# Antibody contacts with a lipoyl-binding domain

The target was the lipoyl-binding domain of glycine cleavage system H protein from Phenylobacterium zucineum.

Target sequence: VATIGITAHAAEQLGDVVFVEVPEVGRQVKAGDAFAVVESVKAASDVYAPVTGEVVEANEALSGAPETVNAEPEAGGWFAKVR

Starting antibody Fv, numbered sequentially along each chain: VH: QVQLQESGPGLVKPSQTLSLTCSFSGFSETYTYFRDGWIRQPSGKGLEWLAHIRPIDYAKYNPSLKSRLTISKDTSKNQVSLKITSVTAADTAVYFCARNKGVSRNGFSWGQGTLVTVSS VL: DIQMTQSTSSLSASVGDRVTITCRASQSIRGRFNWYQQKPGKAVKLLIYWASTLQSGVPSRFSGSGSGTDYTLTISSLQQEDFATYFCQQDFKGEYTFGQGTKLEIK

Backbone model:
Amino acid sequence: VATIGITAHAAEQLGDVVFVEVPEVGRQVKAGDAFAVVESVKAASDVYAPVTGEVVEANEALSGAPETVNAEPEAGGWFAKVR
Amino acid sequence: QVQLQESGPGLVKPSQTLSLTCSFSGFSETYTYFRDGWIRQPSGKGLEWLAHIRPIDYAKYNPSLKSRLTISKDTSKNQVSLKITSVTAADTAVYFCARNKGVSRNGFSWGQGTLVTVSS
Amino acid sequence: DIQMTQSTSSLSASVGDRVTITCRASQSIRGRFNWYQQKPGKAVKLLIYWASTLQSGVPSRFSGSGSGTDYTLTISSLQQEDFATYFCQQDFKGEYTFGQGTKLEIK
């Protein structure tokens, strides 16, 4: 099971994150598919799946607290877990 | 620059499936995070977002209507379609095609709307 | 989901009046809030996004304010072309909901 998010560097480059769309649990993704969205005051960007598999968990807390991506990009700011 | 044109049946009988098509024309950059979809307005009432789809066939639906909605994209025709099953008089509305270029950026760009009446 | 309420369904005013239109969210939406103008026979037009940012091409007599759950649209000196229906809309959680509209009519 892989835990997927963006790096601290990517979060810093984006600036203040104001919206995150995480994938639905149960979705089948292929490596390279766009499967999440991050929007900041500067830009909007797709997040691409690094692996092929099924989404088994999604961090729905980010929809109400998207700034967690900036504050804890490699901890609480995770987007999805893929098997 | 991009123009959105709705096409629909005008009149649909109860219990049938309503089909709508939005055609996109004009030159514009398209990004995978753009969201193309549908908003409706029943007569004398407010606006209700229905669904959107991204260029990669990722669809999202209004939860209260999800069981009756199907949105799809035909990339070769540059079209986005919506189907609403089992229609009733409550589905009578003006239907707008809309594009969002980022949820938190500058809202929706709208088509002119097409009236659909559900009547026996 | 997040419900948006415009408590006034219609409002009468004269050219030159200062007009305010209010909208309340059922929970805090943290400024993720837009205003739209709708006239019969015309495309819906975005006026304000992010609660207070004026869309390009919109006259400066329009302004937006608010935070949390309470938001307002102000027209500082009403013009003939401003008679329309105004809708609020939130996009905080990526599920878009709209107010029922406030129709601004000539007195």
């Amino acid at each position: 099971v892989a835990t997927i998010g963006i790096t601290a560097h990517a979060a810093e480059q984006l600036g203040d994150v104001v919206f995150v769309e995480v994938p639905e649990v149960g979705r089948q993704v292929k490596a390279g598919d766009a499967f999440a969205v991050v929007e900041s005051v500067k830009a909007a960007s797709d997040v691409y799946a690094p692996v092929t598999g099924e989404v088994v968990e999604a961090n729905e807390a980010l929809s109400g607290a998207p700034e967690t991506v900036n504050a804890e990009p490699e901890a609480g700011g995770w987007f999805a877990k893929v098997r | 620059q991009v123009q959105l044109q709705e096409s629909g049946p005008g009149l649909v009988k109860p219990s049938q499936t309503l089909s709508l098509t939005c055609s996109f024309s004009g030159f514009s950059e398209t990004y995978t995070y753009f969201r193309d979809g549908w908003i409706r307005q029943p007569s004398g009432k407010g606006l209700e977002w229905l669904a959107h789809i991204r260029p990669i066939d990722y669809a999202k639906y209004n939860p209260s209507l999800k069981s009756r909605l199907t949105i799809s994209k035909d990339t070769s025709k540059n079209q986005v379609s919506l189907k609403i099953t089992s229609v009733t008089a409550a589905d009578t509305a003006v239907y707008f095609c809309a594009r969002n270029k980022g949820v938190s950026r500058n809202g929706f760009s709208w088509g002119q709307g097409t009236l659909v009446t559900v009547s026996s | 989901d997040i419900q948006m309420t415009q408590s006034t369904s219609s409002l009468s005013a004269s050219v030159g009046d200062r007009v305010t239109i209010t909208c309340r969210a059922s929970q805090s939406i943290r400024g993720r809030f837009n205003w739209y103008q709708q006239k019969p026979g015309k495309a819906v037009k975005l006026l304000i996004y992010w609660a207070s940012t004026l869309q390009s091409g919109v006259p400066s007599r329009f302004s937006g304010s608010g935070s949390g759950t309470d938001y307002t649209l102000t027209i500082s000196s009403l013009q003939q072309e401003d008679f329309a229906t105004y809708f609020c809309q939130q996009d905080f959680k990526g599920e878009y909901t709209f107010g029922q509209g406030t129709k601004l009519e000539i007195k």

Every structure and outcome here was a computed prediction, not a laboratory measurement.

## The heavy-chain loops and CDR-L1

Round 1 combined heavy-chain Y33M with light-chain R30N and R32Y. Y33 had rested against target V37 and A44, R30 had bonded to target G64 and E67, and R32 to the target V18 backbone. Against the target, this form was predicted to perform worse than the parent sequence. No reliable pose emerged to separate the three effects.

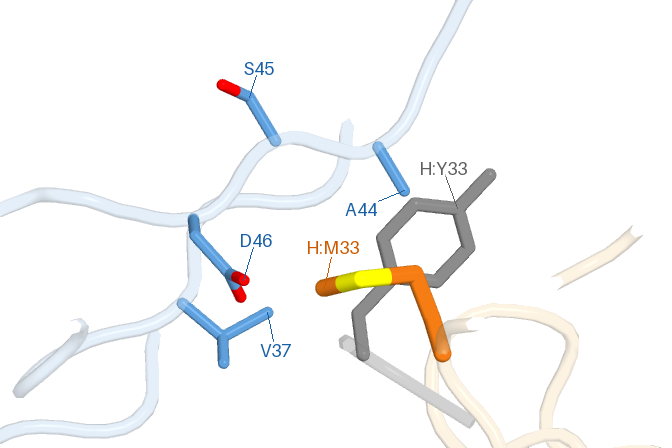
Heavy-chain Y33M near target V37 and A44, with the old side chain gray, the new one orange and target residues blue. Only one of the repeated predictions is pictured each time, with dashes for its possible hydrogen bonds; some don't hold up in repeat predictions, and the text doesn't count them.

Round 2 joined light-chain R30N to heavy-chain I56S and K60R. I56 had touched target A34, and K60 had formed a salt bridge with target E21. Given these swaps, the variant was expected to fall short of the parent sequence. Its placement was too uncertain to suggest a cause.

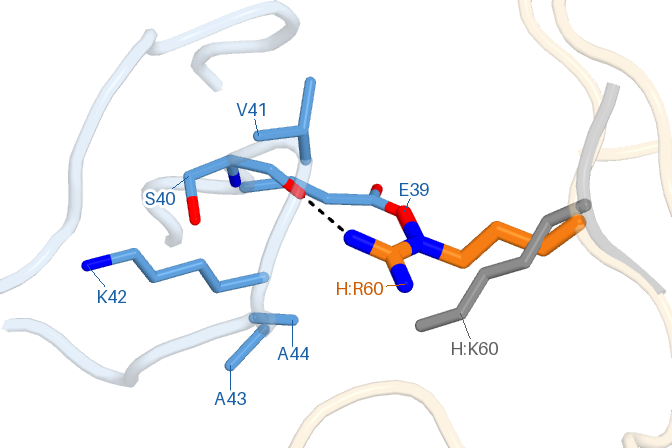
Heavy-chain K60R with target E39 through A44, the old binder laid onto the new pose.

Round 3 made heavy-chain S104Y in CDR-H3, where serine had hydrogen-bonded to target E39. The prediction classed it as affinity-enhancing, and it became the parent sequence. The tyrosine lay against target V18 and V41, probably covering nonpolar surface that serine was too small to reach.

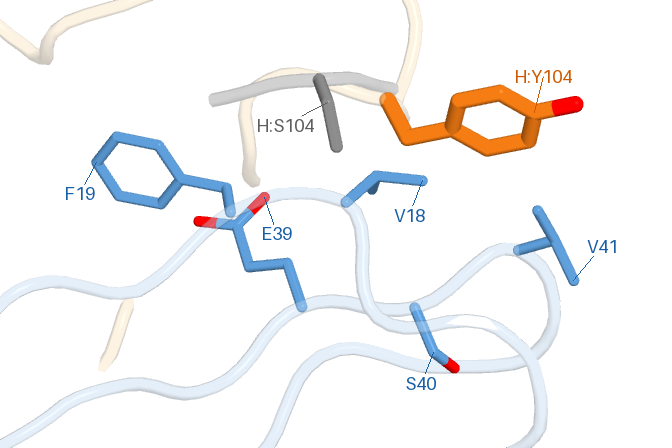
Heavy-chain S104Y with target V18, E39 and V41.

Round 4 brought together heavy-chain Y33M and I56S and light-chain D91G. Y33 had contacted target V37 and A44 through D46, I56 had touched target A34, and D91 had lacked a steady partner. This form performed slightly better in the prediction and was carried forward. M33 touched target A44, S56 hydrogen-bonded to target D46, and G91 grazed target F19. Target E21 gained a hydrogen bond from heavy-chain Y58 but lost its salt bridge with heavy-chain R35. No single swap could be credited.

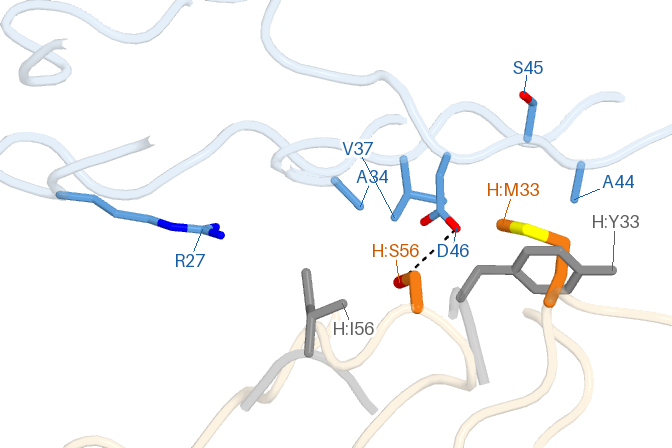
Heavy-chain Y33M and I56S with target A34, A44 and D46.

## CDR-H2 and the surface around target E21

Round 5 tried heavy-chain Y58N, removing a ring that had contacted target E21, F35 and V37. The variant was expected to roughly equal the parent sequence in binding and was not kept. N58 hydrogen-bonded to target R27 and the target A34 backbone, perhaps compensating for the lost packing.

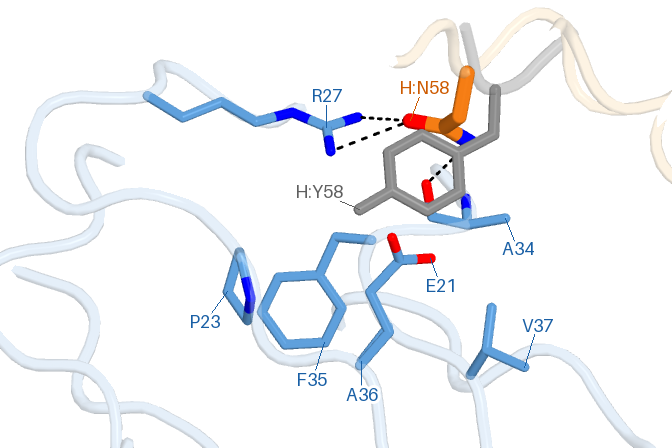
Heavy-chain Y58N with target E21, R27 and A34.

Round 6 paired heavy-chain H52K and K60R. H52 had made no steady contact, while K60 had paired with target E21. The mutant was predicted to enhance affinity and became the parent sequence. Both new residues formed salt bridges with target E21, and R60 also reached target E24 and the target V22 backbone. Long, positive side chains apparently suited this acidic patch.

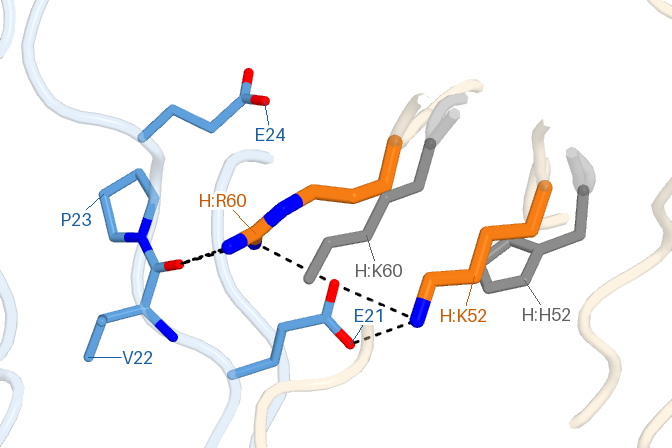
Heavy-chain H52K and K60R with target E21 through E24.

Round 7 repeated heavy-chain Y58N, with the tyrosine now spanning target E21 and A34 through V37. Against the target, this form was predicted to perform far worse than the parent sequence, and it had no dependable pose. The contrast with round 5 suggested that the ring mattered more once heavy-chain K52 and R60 were present: tolerance of a swap depended on its neighbours.

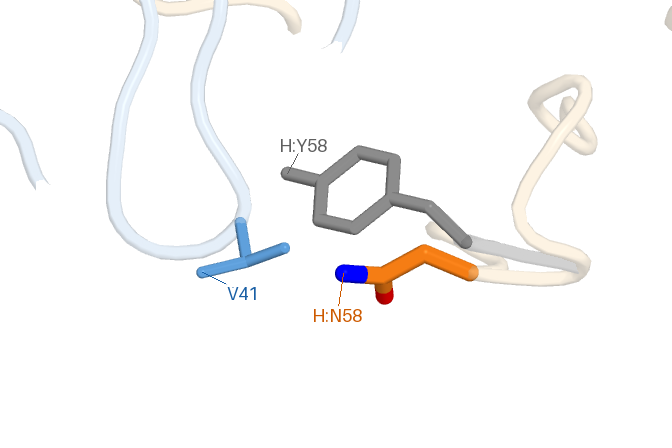
Heavy-chain Y58N with target V41, the old binder laid onto the new pose.

Round 8 combined heavy-chain Y58N and T30D with light-chain R32Y. Y58 had made the same broad contacts, T30 had lacked a steady partner, and R32 had bonded to the target V18 backbone. Binding was expected to fall far short of the parent sequence. The pose was unresolved, though losing Y58 could have been enough to explain the drop.

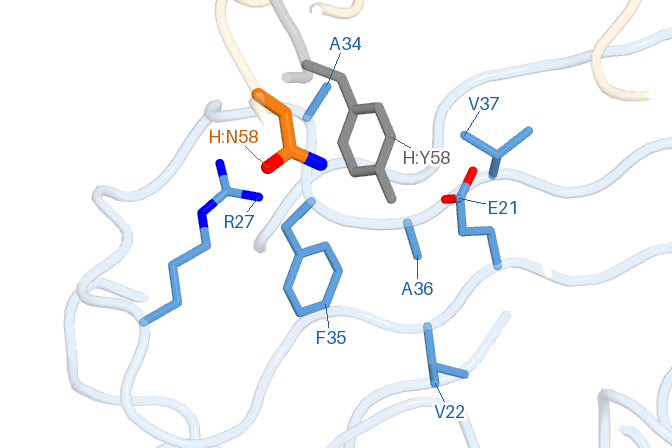
Heavy-chain Y58N with target E21 and A34 through V37.

## The light-chain side of the interface

Round 9 isolated light-chain R32Y, replacing the arginine bonded to the target V18 backbone. The prediction classed it as affinity-neutral, and the parent sequence stayed. Tyrosine preserved that hydrogen bond and leaned on target F19, so a positive charge seemed unnecessary here.

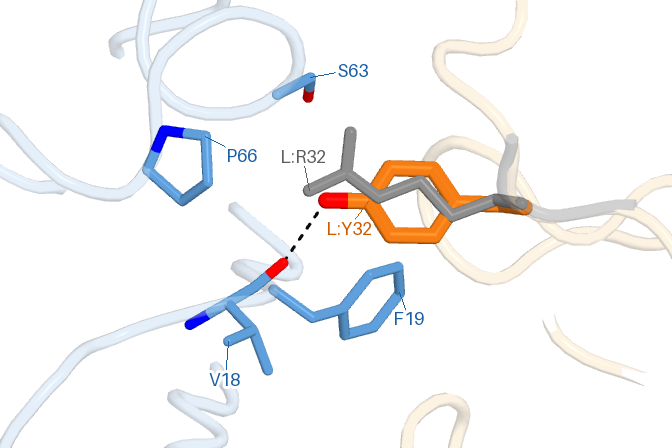
Light-chain R32Y with target V18 and F19.

Round 10 made heavy-chain M33Y and S56E with light-chain R32F. M33 had touched target A43 and A44, while S56 and R32 had hydrogen-bonded to target D46 and V18, respectively. This form performed far worse than the parent sequence in the prediction and could not be placed reliably. Glutamate may have repelled target D46, and the phenylalanine side chain offered no hydrogen bond, but neither was tested alone.

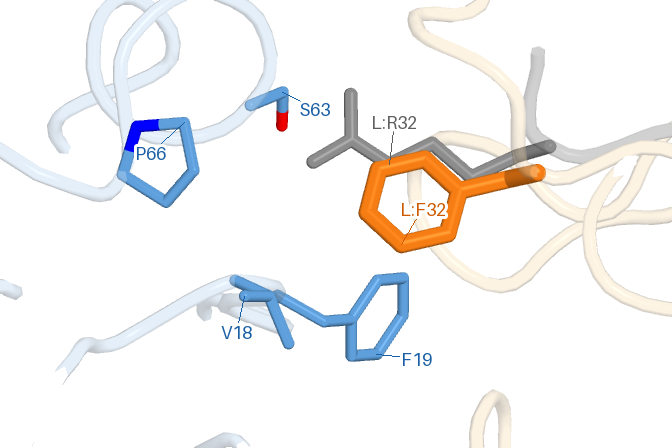
Light-chain R32F with target V18 and F19.

Round 11 paired light-chain R30H and E95H. R30 had bonded to the target G64 backbone, and E95 had sat near the like charge of target E24. The variant was expected to match the parent sequence and was set aside. H95 hydrogen-bonded to target E24, while H30 merely touched target G64, so a gain and a loss may have cancelled.

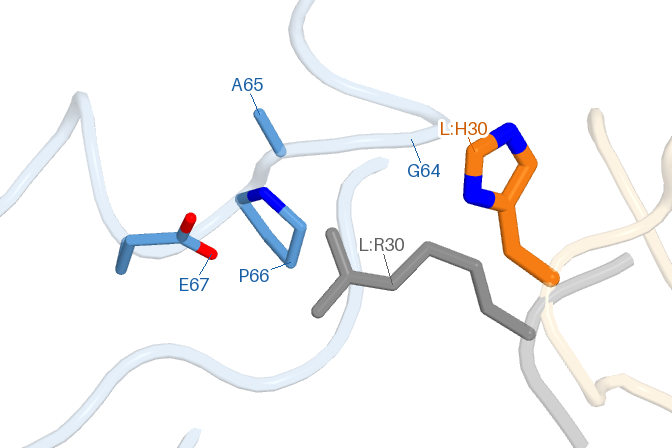
Light-chain R30H with target G64 through E67.

Round 12 tested light-chain R30N alone, again replacing the partner of target G64. It was predicted to be affinity-neutral and was not adopted. N30 only brushed target S63, G64 and P66, suggesting that the arginine's hydrogen bond contributed little.

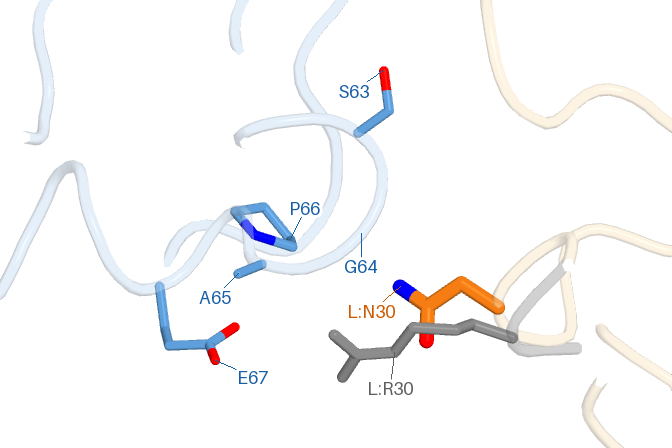
Light-chain R30N with target S63, G64 and P66.

## Both chains around target F19 and E21

Round 13 combined heavy-chain K52H, Y58N and V103S. K52 and Y58 had engaged target E21, while V103 had touched target F19 and made a backbone hydrogen bond to target E39. This form was predicted to perform far worse than the parent sequence. No trustworthy pose resulted, but removing two partners of target E21 was a plausible cause.

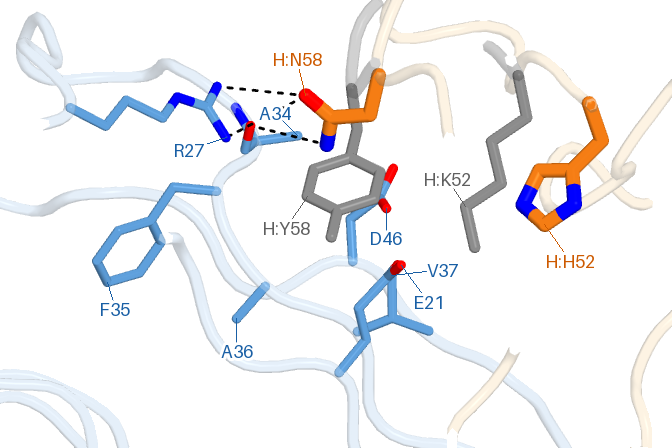
Heavy-chain Y58N and K52H with target E21, F35 and V37.

Round 14 made heavy-chain K52H, Y58F and A59T. K52 and Y58 had bonded to target E21, and A59 had grazed target R27. Given these swaps, binding was expected to fall far below that of the parent sequence. F58 kept the ring's packing without its hydrogen bond, H52 scarcely reached target E21, and T59 had no steady contact. Packing alone seemed insufficient, although A59T could also have contributed to the drop.

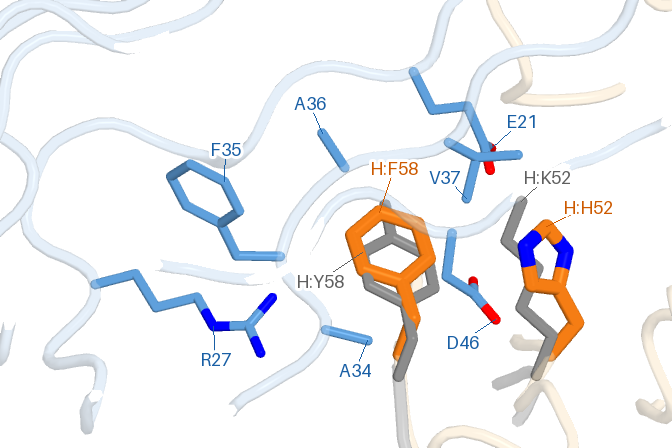
Heavy-chain Y58F and K52H with target E21 and A34 through V37.

Round 15 paired heavy-chain A59T with light-chain G94P. A59 had lightly touched target R27, and G94 target F19 and E21. The prediction classed the pair as strongly affinity-reducing, with no settled pose. Such faint contacts did not explain the loss; added bulk or proline's rigid backbone might have distorted a loop.

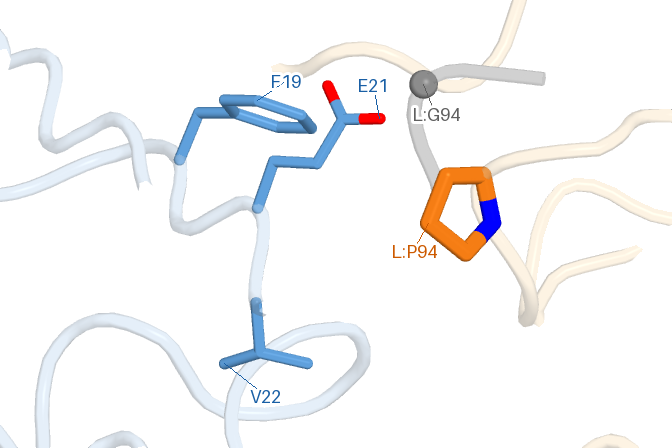
Light-chain G94P with target F19, E21 and V22.

Round 16 made light-chain R32V and K93S, replacing a hydrogen-bond donor to target V18 and a salt-bridge partner of target E60. Against the target, this form was modelled as far worse than the parent sequence. Its pose was uncertain, but both new side chains were probably too short to preserve those links.

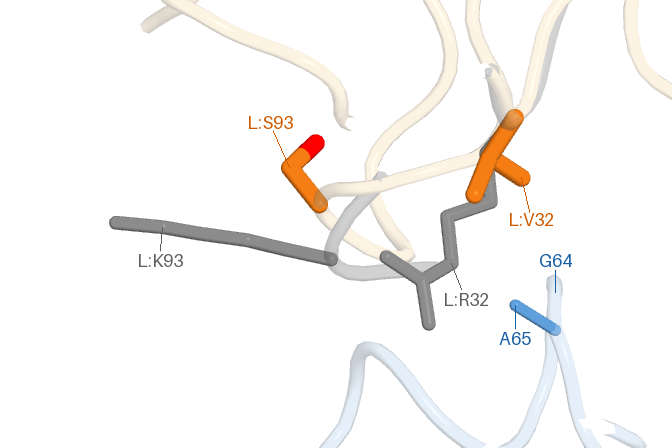
Light-chain R32V and K93S with target G64 and A65, the old binder laid onto the new pose.

Round 17 tried heavy-chain V103G, where valine had contacted target F19 and E39. The variant was expected to bind about as well as the parent sequence, which was retained. Glycine hardly met target E39, but heavy-chain Y104 left target V41 for target F19 and E39, possibly filling the gap.

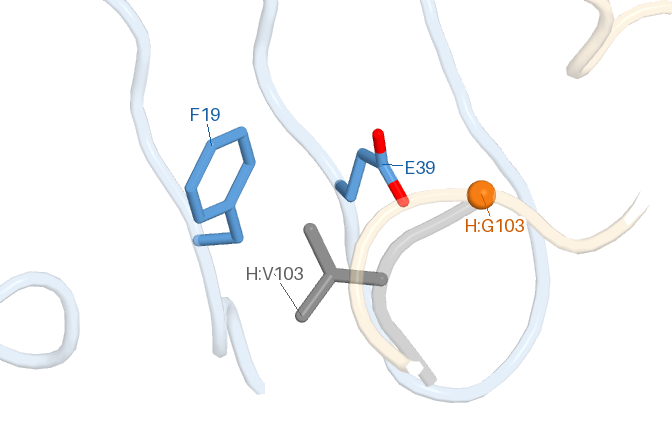
Heavy-chain V103G with target F19 and E39.

Round 18 made heavy-chain R60K, where arginine had engaged target E21, V22 and E24. The swap was predicted to reduce affinity relative to the parent sequence. Lysine kept the salt bridge to target E21 but lost the other two partners, suggesting that arginine's broad, multi-donor tip mattered beyond its charge.

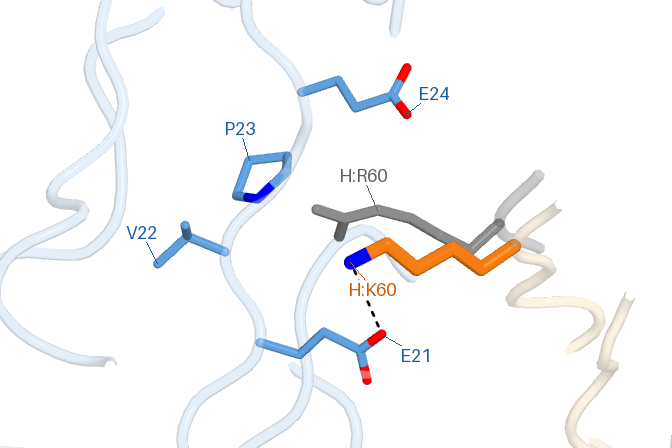
Heavy-chain R60K with target E21, V22 and E24.

## The whole interface

The best design came from round 6 and carried heavy-chain Y33M, H52K, I56S, K60R and S104Y with light-chain D91G. It was predicted to bind far better than the start, with moderate confidence in the modelled interface.

Final sequence: VH: QVQLQESGPGLVKPSQTLSLTCSFSGFSETYTMFRDGWIRQPSGKGLEWLAKIRPSDYARYNPSLKSRLTISKDTSKNQVSLKITSVTAADTAVYFCARNKGVYRNGFSWGQGTLVTVSS VL: DIQMTQSTSSLSASVGDRVTITCRASQSIRGRFNWYQQKPGKAVKLLIYWASTLQSGVPSRFSGSGSGTDYTLTISSLQQEDFATYFCQQGFKGEYTFGQGTKLEIK

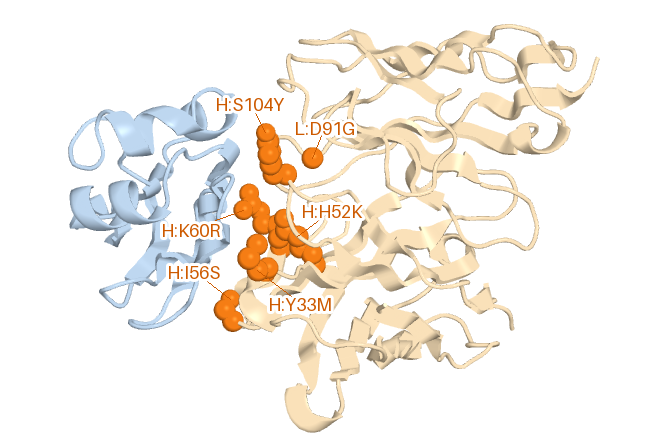
The final complex, with the target pale blue, the binder pale orange and side chains that differ from the start as orange spheres.

The predictions favored surrounding target E21 with heavy-chain CDR-H2 residues: lysine at 52, arginine at 60, and tyrosine at 58 for both packing and a hydrogen bond. They also favored tyrosine at heavy-chain 104, against the nonpolar surface near target V41. Single swaps supported positions 58, 60 and 104. Only combined swaps supported heavy-chain K52, M33 and the small polar S56 beside target D46, or light-chain K93 opposite target E60.

Light-chain 30 and heavy-chain 103 tolerated smaller residues, and light-chain 32 accepted either arginine or tyrosine as a donor to the target V18 backbone. The predictions disfavored stripping partners from target E21 once its cluster had formed. Less certainly, they argued against an acid at heavy-chain 56, threonine at heavy-chain 59, proline at light-chain 94, and a side chain unable to hydrogen-bond at light-chain 32.